# Fitting a minibinder to a lamin tail-like protein

The surface we are covering belongs to a lamin tail-like protein from Nocardia. It consists of an exposed strand, a patch of aromatic side chains and the loops around them. Predictions of the interface decide every outcome here, and both structures and outcomes are computed rather than measured.

Here is the target, possibly one domain of the full protein: MLAAPAQASTPGACLVIENNTRGTVRIIVENYEYKGTTRDIPASAHSFVDHADGRHLVTHDGSWKLTAPRGTWRYNAEQNWGGQCNGTWAYTVG

And here is our 85-residue starting binder: GRRYVVVKIGYREPGAPADDADGVANIPVYLPAVPEGRRVARRLRRKLRRLARRARTREEFEARAMALIAEANRDFQRERRRAAQ

Modelled complex:
């Protein structure tokens, strides 16, 4: 019998970077579990921060630690993106 | 809106000029507009106001605020599960 339980672990909160500048923004994720993950976000783009396989990076303790240009945070507990997230943090540059 | 209660507590570094964007922060938090969301929002507002009085730098405020927001979300999820039983 190989029926997997439908119980996935509770998803964590996702991270979206919104680049409102005219240049590329480099983000480095400093959270222990993702140490050194680097993303370049093109001008005027927004993007999830993802694993190489396309799964969203998530945090279960709610904190993100970034090396990044100055920006602003917000959190929405109901942005769940089809169940892939349990809430979403957004970090906006520009 | 009708779908969210919003928690928005501003922070200004001690001594920062009124127009200094580098010394100012807030982190808007959107929680569902339901009884447990409103209760959690009220508690989170109190904690963020206290933090805003105590934090010495914008960086400190943001880091500790994010931890408080995560705690609030966990409380909200727990209360929501209890309400559904």
């Amino acid at each position: 019998m190989l029926a997997a339980p439908a119980q996935a672990s509770t998803p964590g909160a996702c991270l979206v970077i919104e680049n409102n500048t005219r240049g590329t923004v480099r983000i480095i994720v400093e959270n222990y579990e993702y140490k050194g993950t680097t993303r370049d976000i093109p001008a005027s783009a927004h993007s999830f921060v993802d694993h190489a396989d396309g799964r969203h990076l998530v945090t279960h303790d709610g904190s993100w630690k970034l090396t990044a240009p100055r920006g602003t945070w917000r959190y929405n507990a109901e942005q769940n993106w089809g169940g892939q997230c349990n809430g979403t943090w957004a970090y906006t540059v520009g | 809106g009708r779908r969210y209660v919003v928690v928005k507590i501003g922070y200004r570094e001690p001594g920062a000029p009124a127009d200094d964007a580098d010394g100012v922060a807030n982190i808007p938090v959107y929680l569902p507009a339901v009884p447990e969301g409103r209760r959690v929002a009220r508690r989170l507002r109190r904690k963020l106001r206290r933090l805003a009085r105590r934090a010495r730098t914008r960086e400190e405020f943001e880091a500790r605020a994010m931890a408080l927001i995560a705690e609030a979300n966990r409380d909200f999820q727990r209360e929501r599960r209890r309400a559904a039983q």

The binder's second strand pairs with the target's backbone at Tyr75 and Ala77. Its second helix lies across the target's Trp73, Tyr75 and Trp89, and a loop reaches the target's Arg70. Each design makes its swaps in the working design, the best binder so far, and is compared with it.

## 1. Tyr4Thr

With Tyr4Thr, in the binder's first strand, predicted binding is stronger. The tyrosine lay against the target's Asn76 and Glu78, while threonine makes no lasting contact. Elsewhere, the binder's Arg80 loses its salt bridge to target Glu78, and its Val24 gains a backbone hydrogen bond to target Arg70. Perhaps the smaller residue lets the binder settle differently. This becomes the working design.

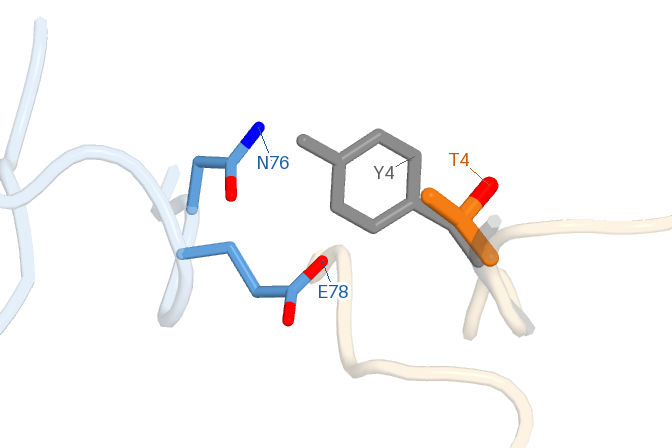
Tyr4Thr beside the target's Asn76 and Glu78, with the old side chain gray, the new one orange and target residues blue. Dashes in these pictures mark polar contacts in a single prediction; only those that persist from model to model count as bonds in the text.

## 2. Met66His and Ile69Thr

Make Met66His and Ile69Thr together in the second helix, and the modelled interaction gets much weaker. Both new residues keep their neighbours, including the target's Trp73, Tyr75 and Trp89, but they probably suit these rings less well than nonpolar side chains do. The binder's Ala21 and Val24 also lose their backbone hydrogen bonds to target Arg70.

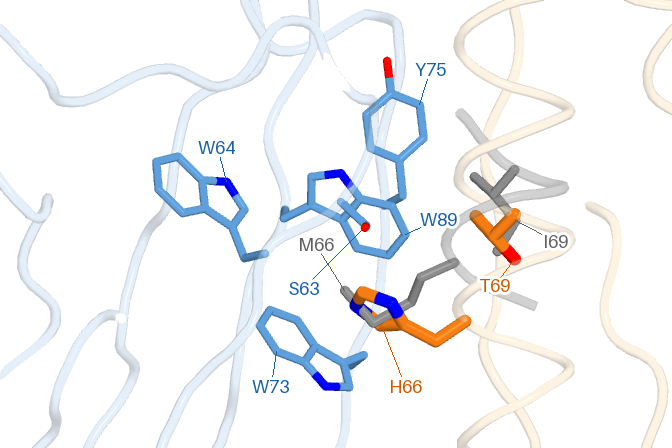
Met66His and Ile69Thr among the target's Trp64, Trp73, Tyr75 and Trp89.

## 3. Leu31Ser

Leu31Ser, in the second strand, greatly reduces predicted binding. Leucine only grazed the target's Ala77, yet with serine the whole binder shifts, losing contacts with the target's Arg70 and Asn86. The leucine may support the binder's own fold, and so position the residues that do make contact.

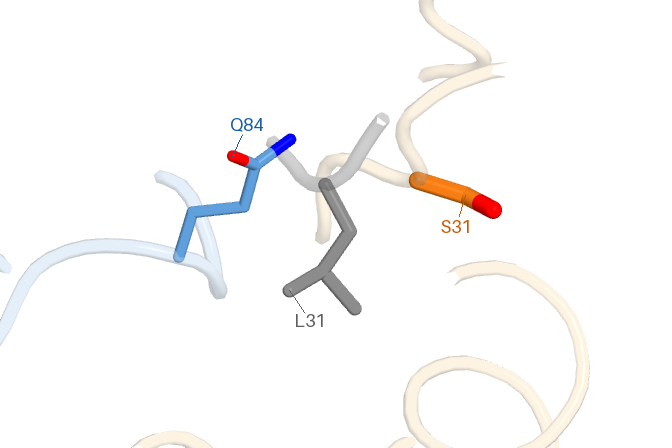
Leu31Ser near the target's Gln84, with the old binder laid onto the new pose.

## 4. Met66His

Met66His alone is expected to give a weaker binder. Histidine stays against the target's Ser63, Trp73 and Trp89 but loses Trp64, suggesting that flexible methionine fills this space better than a rigid, polar ring. The drop is smaller than in design 2, so Ile69Thr probably added harm there.

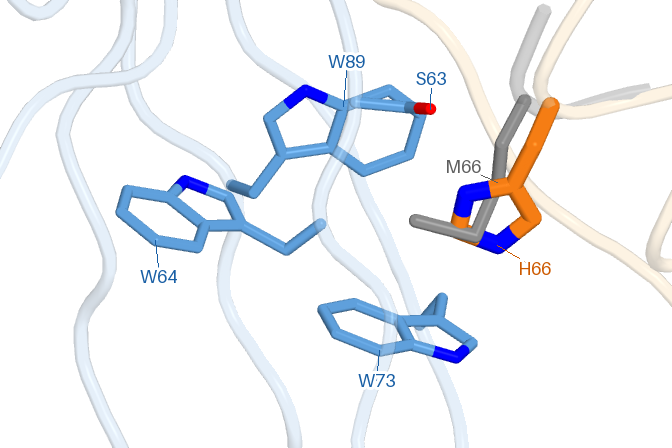
Met66His with the target's Ser63, Trp64, Trp73 and Trp89.

## 5. Ile27Val and Asn73Lys

The design carrying Ile27Val and Asn73Lys underperforms badly in silico. In the binder's loop, the shorter valine keeps target Trp73 but no longer reaches target Arg74. In the helix, lysine trades asparagine's hydrogen bond to target Tyr75 for one to the backbone of target His60. Either change could be responsible.

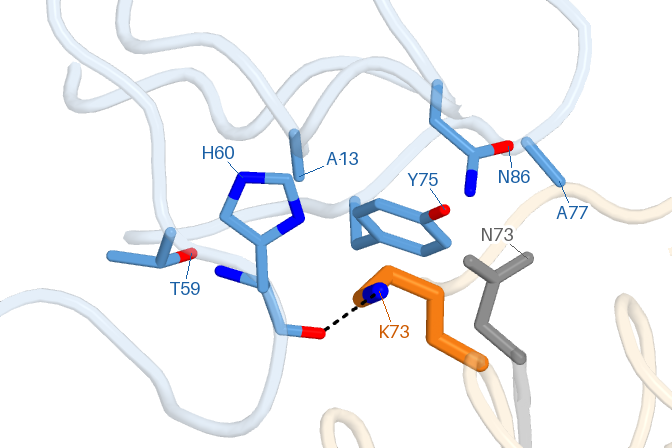
Asn73Lys near the target's His60, Tyr75 and Asn86.

## 6. Tyr30Phe and Ala70Glu

With Tyr30Phe and Ala70Glu, predicted binding is improved. Phenylalanine preserves the strand pairing and the contact with target Asn76, though it lets go of target Arg74. In the helix, alanine touched only the target's Gly62. Glutamate extends along the target's His60, Asp61 and Gly62, and hydrogen-bonds to its Thr59, Trp89 and Gly62 backbone. The binder's Arg74 also gains a hydrogen bond to the backbone of target His60.

The glutamate's network is a tempting explanation, but neither swap is tested alone. We carry both into the working design, alongside Thr4.

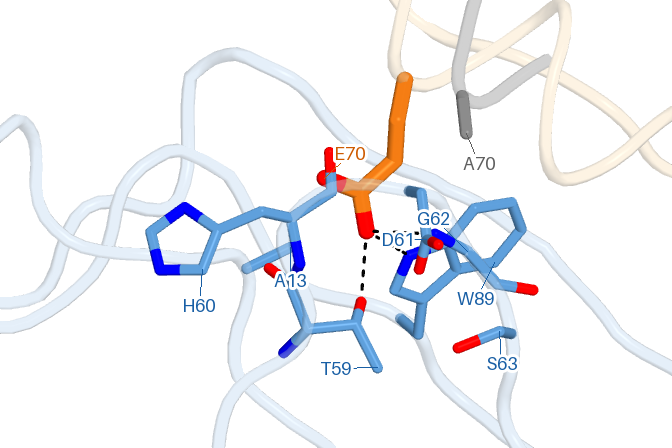
Ala70Glu beside the target's Thr59, His60, Asp61, Gly62 and Trp89.

## 7. Phe30Leu

Predicted binding is much weaker after Phe30Leu. Leucine keeps the backbone pairing and still meets target Asn76, so the local contacts don't explain the drop. Farther off, the binder's Met66 and Glu70 lose some hold on the target's loop at His60 and Gly62. The aromatic ring may help seat the strand and helix together.

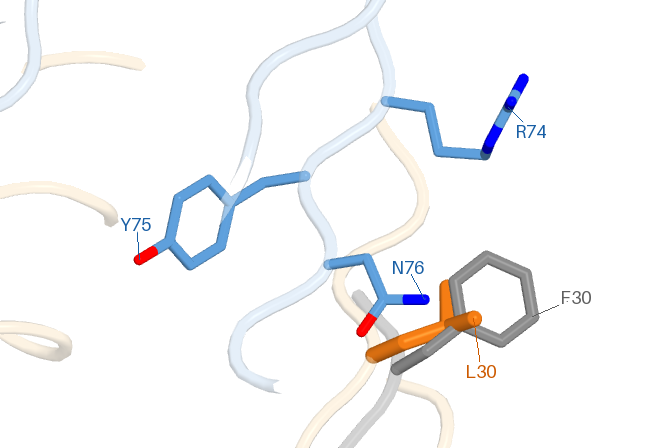
Phe30Leu beside the target's Arg74, Tyr75 and Asn76.

## 8. Asp22Ala

For Asp22Ala, in the binder's loop, the modelled interaction gets weaker. The backbone hydrogen bond to target Arg70 survives, but alanine cannot form aspartate's salt bridge with it. That points to a useful role for negative charge here.

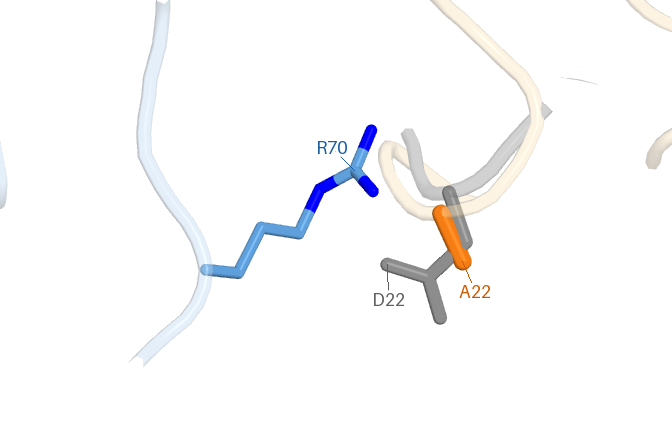
Asp22Ala facing the target's Arg70.

## 9. Ala67Asn

Ala67Asn, in the second helix, is expected to make a far weaker binder. Alanine just brushed the target's Asp61, and the asparagine gains a backbone hydrogen bond to target Gly62. However, the binder's Met66 loses that same glycine, and its Glu70 loses target His60. A larger residue may disturb the close fit between helix and loop.

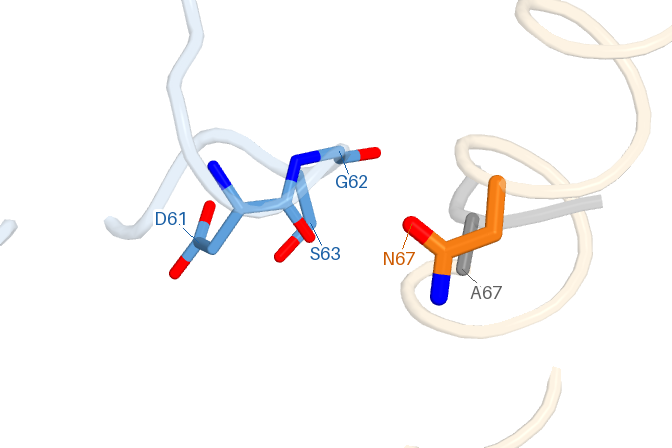
Ala67Asn next to the target's Asp61, Gly62 and Ser63.

## 10. Met66Tyr and Arg74Thr

Combining Met66Tyr with Arg74Thr sharply reduces predicted binding. The binder can no longer be placed reliably, so we have no new contacts to read. Tyrosine may crowd the target's tryptophans where methionine fitted, and threonine is probably too short to reach the backbone of target His60 as arginine did. We cannot separate the effects.

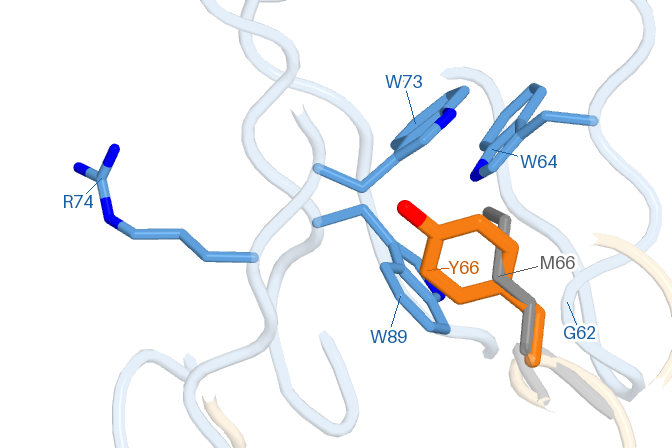
Met66Tyr near the target's Trp64, Trp73 and Trp89, with the variant laid onto the earlier design's pose.

## 11. Glu70Asp

With Glu70Asp, the modelled interaction gets far weaker. Aspartate retains its hold on target Gly62, but the hydrogen bonds to the target's Thr59 and Trp89 disappear, as do the contacts with its His60 and Asp61. The charge is the same and the side chain is one carbon shorter, so reach appears to be what matters.

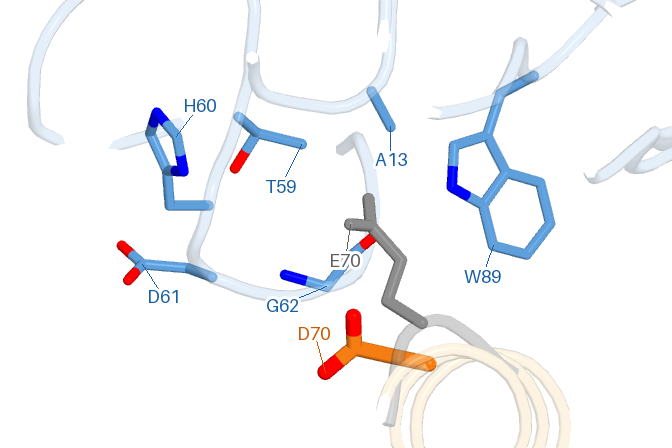
Glu70Asp with the target's Thr59, His60, Gly62 and Trp89.

## 12. Met66Gln and Ala67Pro

Met66Gln with Ala67Pro underperforms by a wide margin in silico. The binder's position becomes uncertain. Glutamine would bring a polar amide to the target's tryptophans, and proline, which lacks a backbone NH, could distort the helix beside target Asp61. Both explanations are plausible, and neither is isolated.

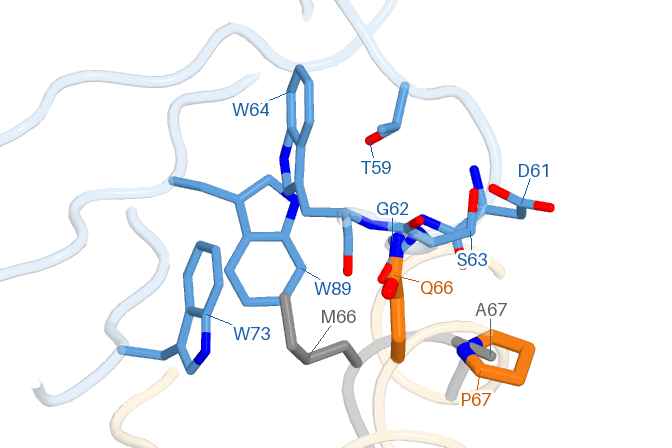
Met66Gln and Ala67Pro near the target's Asp61, Trp64, Trp73 and Trp89, with the variant laid onto the earlier design's pose.

## 13. Pro28Tyr

Pro28Tyr leaves predicted binding essentially unchanged. Like the loop's proline, tyrosine meets the target's Arg74 and Tyr75, and it adds a contact with target Thr72 and a backbone hydrogen bond to target Trp73. Meanwhile, the binder's Asp22 loses its salt bridge and hydrogen bond to target Arg70. Gains and losses may cancel, and the working design keeps proline.

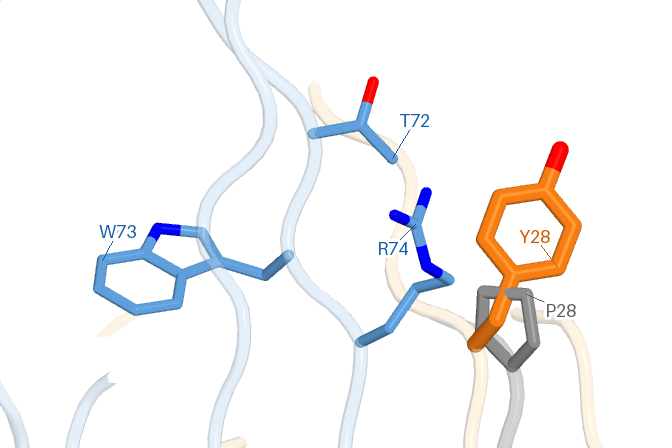
Pro28Tyr alongside the target's Thr72, Trp73 and Arg74.

## 14. Arg3Glu and Glu70Asp

Predicted binding is far weaker with Arg3Glu and Glu70Asp together. No dependable placement emerges. The binder's Arg3 sat at the fringe of target Glu78, where a negative charge might be repelled. But Glu70Asp causes a large drop by itself, so the part played by Arg3Glu is unclear.

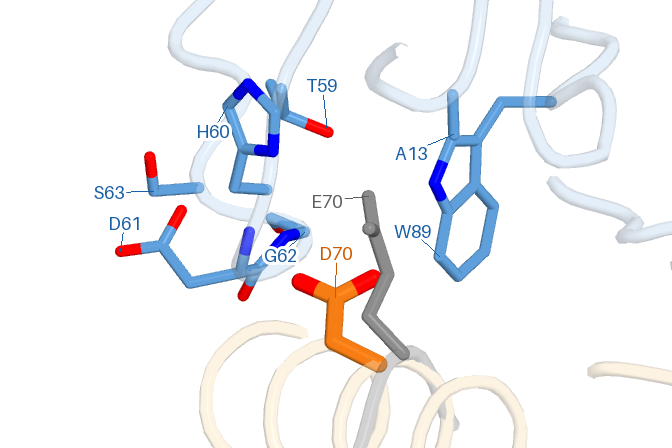
Glu70Asp near the target's Thr59, Gly62 and Trp89, with the variant laid onto the earlier design's pose.

## 15. Phe30His

Phe30His reduces predicted binding. The strand pairing and contact with target Asn76 persist, while the binder's Glu70 slips away from the target's His60 and Asp61. Histidine costs less than leucine did, which suggests that a flat ring helps here, with the larger, less polar phenylalanine preferred.

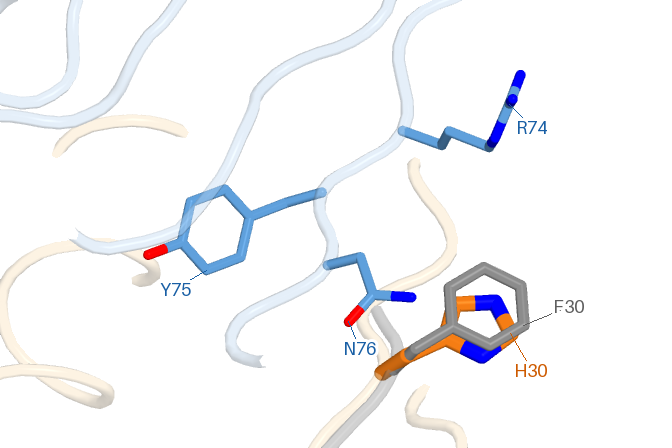
Phe30His beside the target's Arg74, Tyr75 and Asn76.

## 16. Arg3Asn

Arg3Asn, near the binder's N-terminus, underperforms in silico. Both residues only skim target Glu78, and the scattered gains and losses elsewhere offer no clear explanation. Arginine may supply a loose attraction to that glutamate which neutral asparagine lacks.

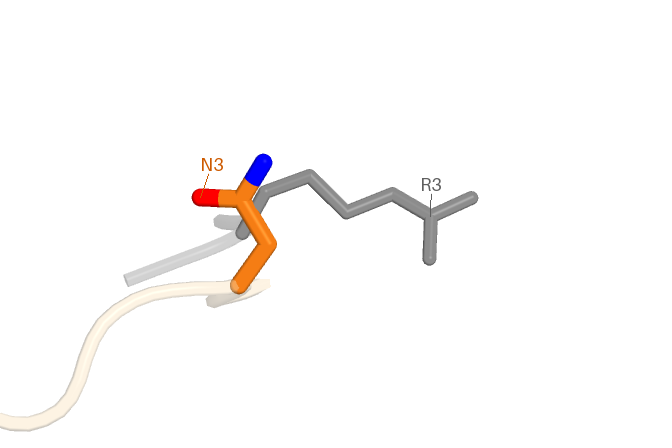
Arg3Asn, with no target residue close enough to be drawn.

## 17. Val24Asp and Glu70Asp

The pairing of Val24Asp and Glu70Asp is expected to be a much weaker binder. Its position on the target is unresolved. Valine reached target Arg70 through its backbone, so a charged side chain is not needed for that bond. With the costly Glu70Asp also present, we cannot judge Val24Asp itself.

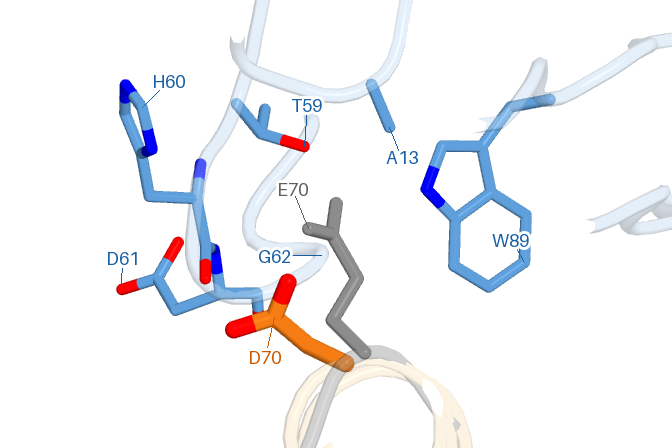
Glu70Asp near the target's Thr59, His60, Gly62 and Trp89, with the variant laid onto the earlier design's pose.

## What this target wants

The best overall is design 6, which carries Tyr4Thr, Tyr30Phe and Ala70Glu. Its interface is modelled with confidence, and its predicted binding is far stronger than the starting binder's.

Its sequence is: GRRTVVVKIGYREPGAPADDADGVANIPVFLPAVPEGRRVARRLRRKLRRLARRARTREEFEARAMALIEEANRDFQRERRRAAQ

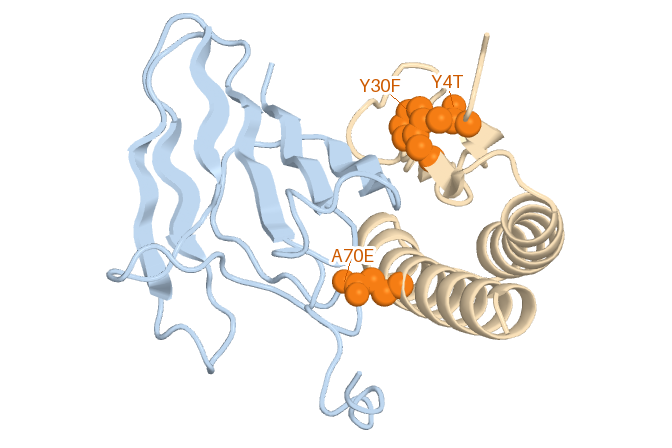
The whole final complex, with the target pale blue, the binder pale orange and side chains that differ from the start as orange spheres.

The predictions favor a binder strand paired with the target's Tyr75 and Ala77, with phenylalanine at binder position 30 and leucine at 31. On the helix, they favor nonpolar Met66 and probably Ile69 against the target's aromatic patch, a small alanine at 67, and a glutamate at 70 long enough to reach the target's Thr59 and Trp89. The binder's Asn73 and Arg74 add hydrogen bonds, though neither is tested alone. Around the edges, the predictions prefer binder Asp22 facing target Arg70, arginine at binder position 3 and threonine over tyrosine at 4.

They argue against polar residues on the aromatic patch, a shorter acid at binder position 70 and extra bulk at 67. They also warn against judging a residue by its contacts alone: the binder's Leu31 hardly meets the target, yet replacing it with serine greatly weakens the modelled interaction.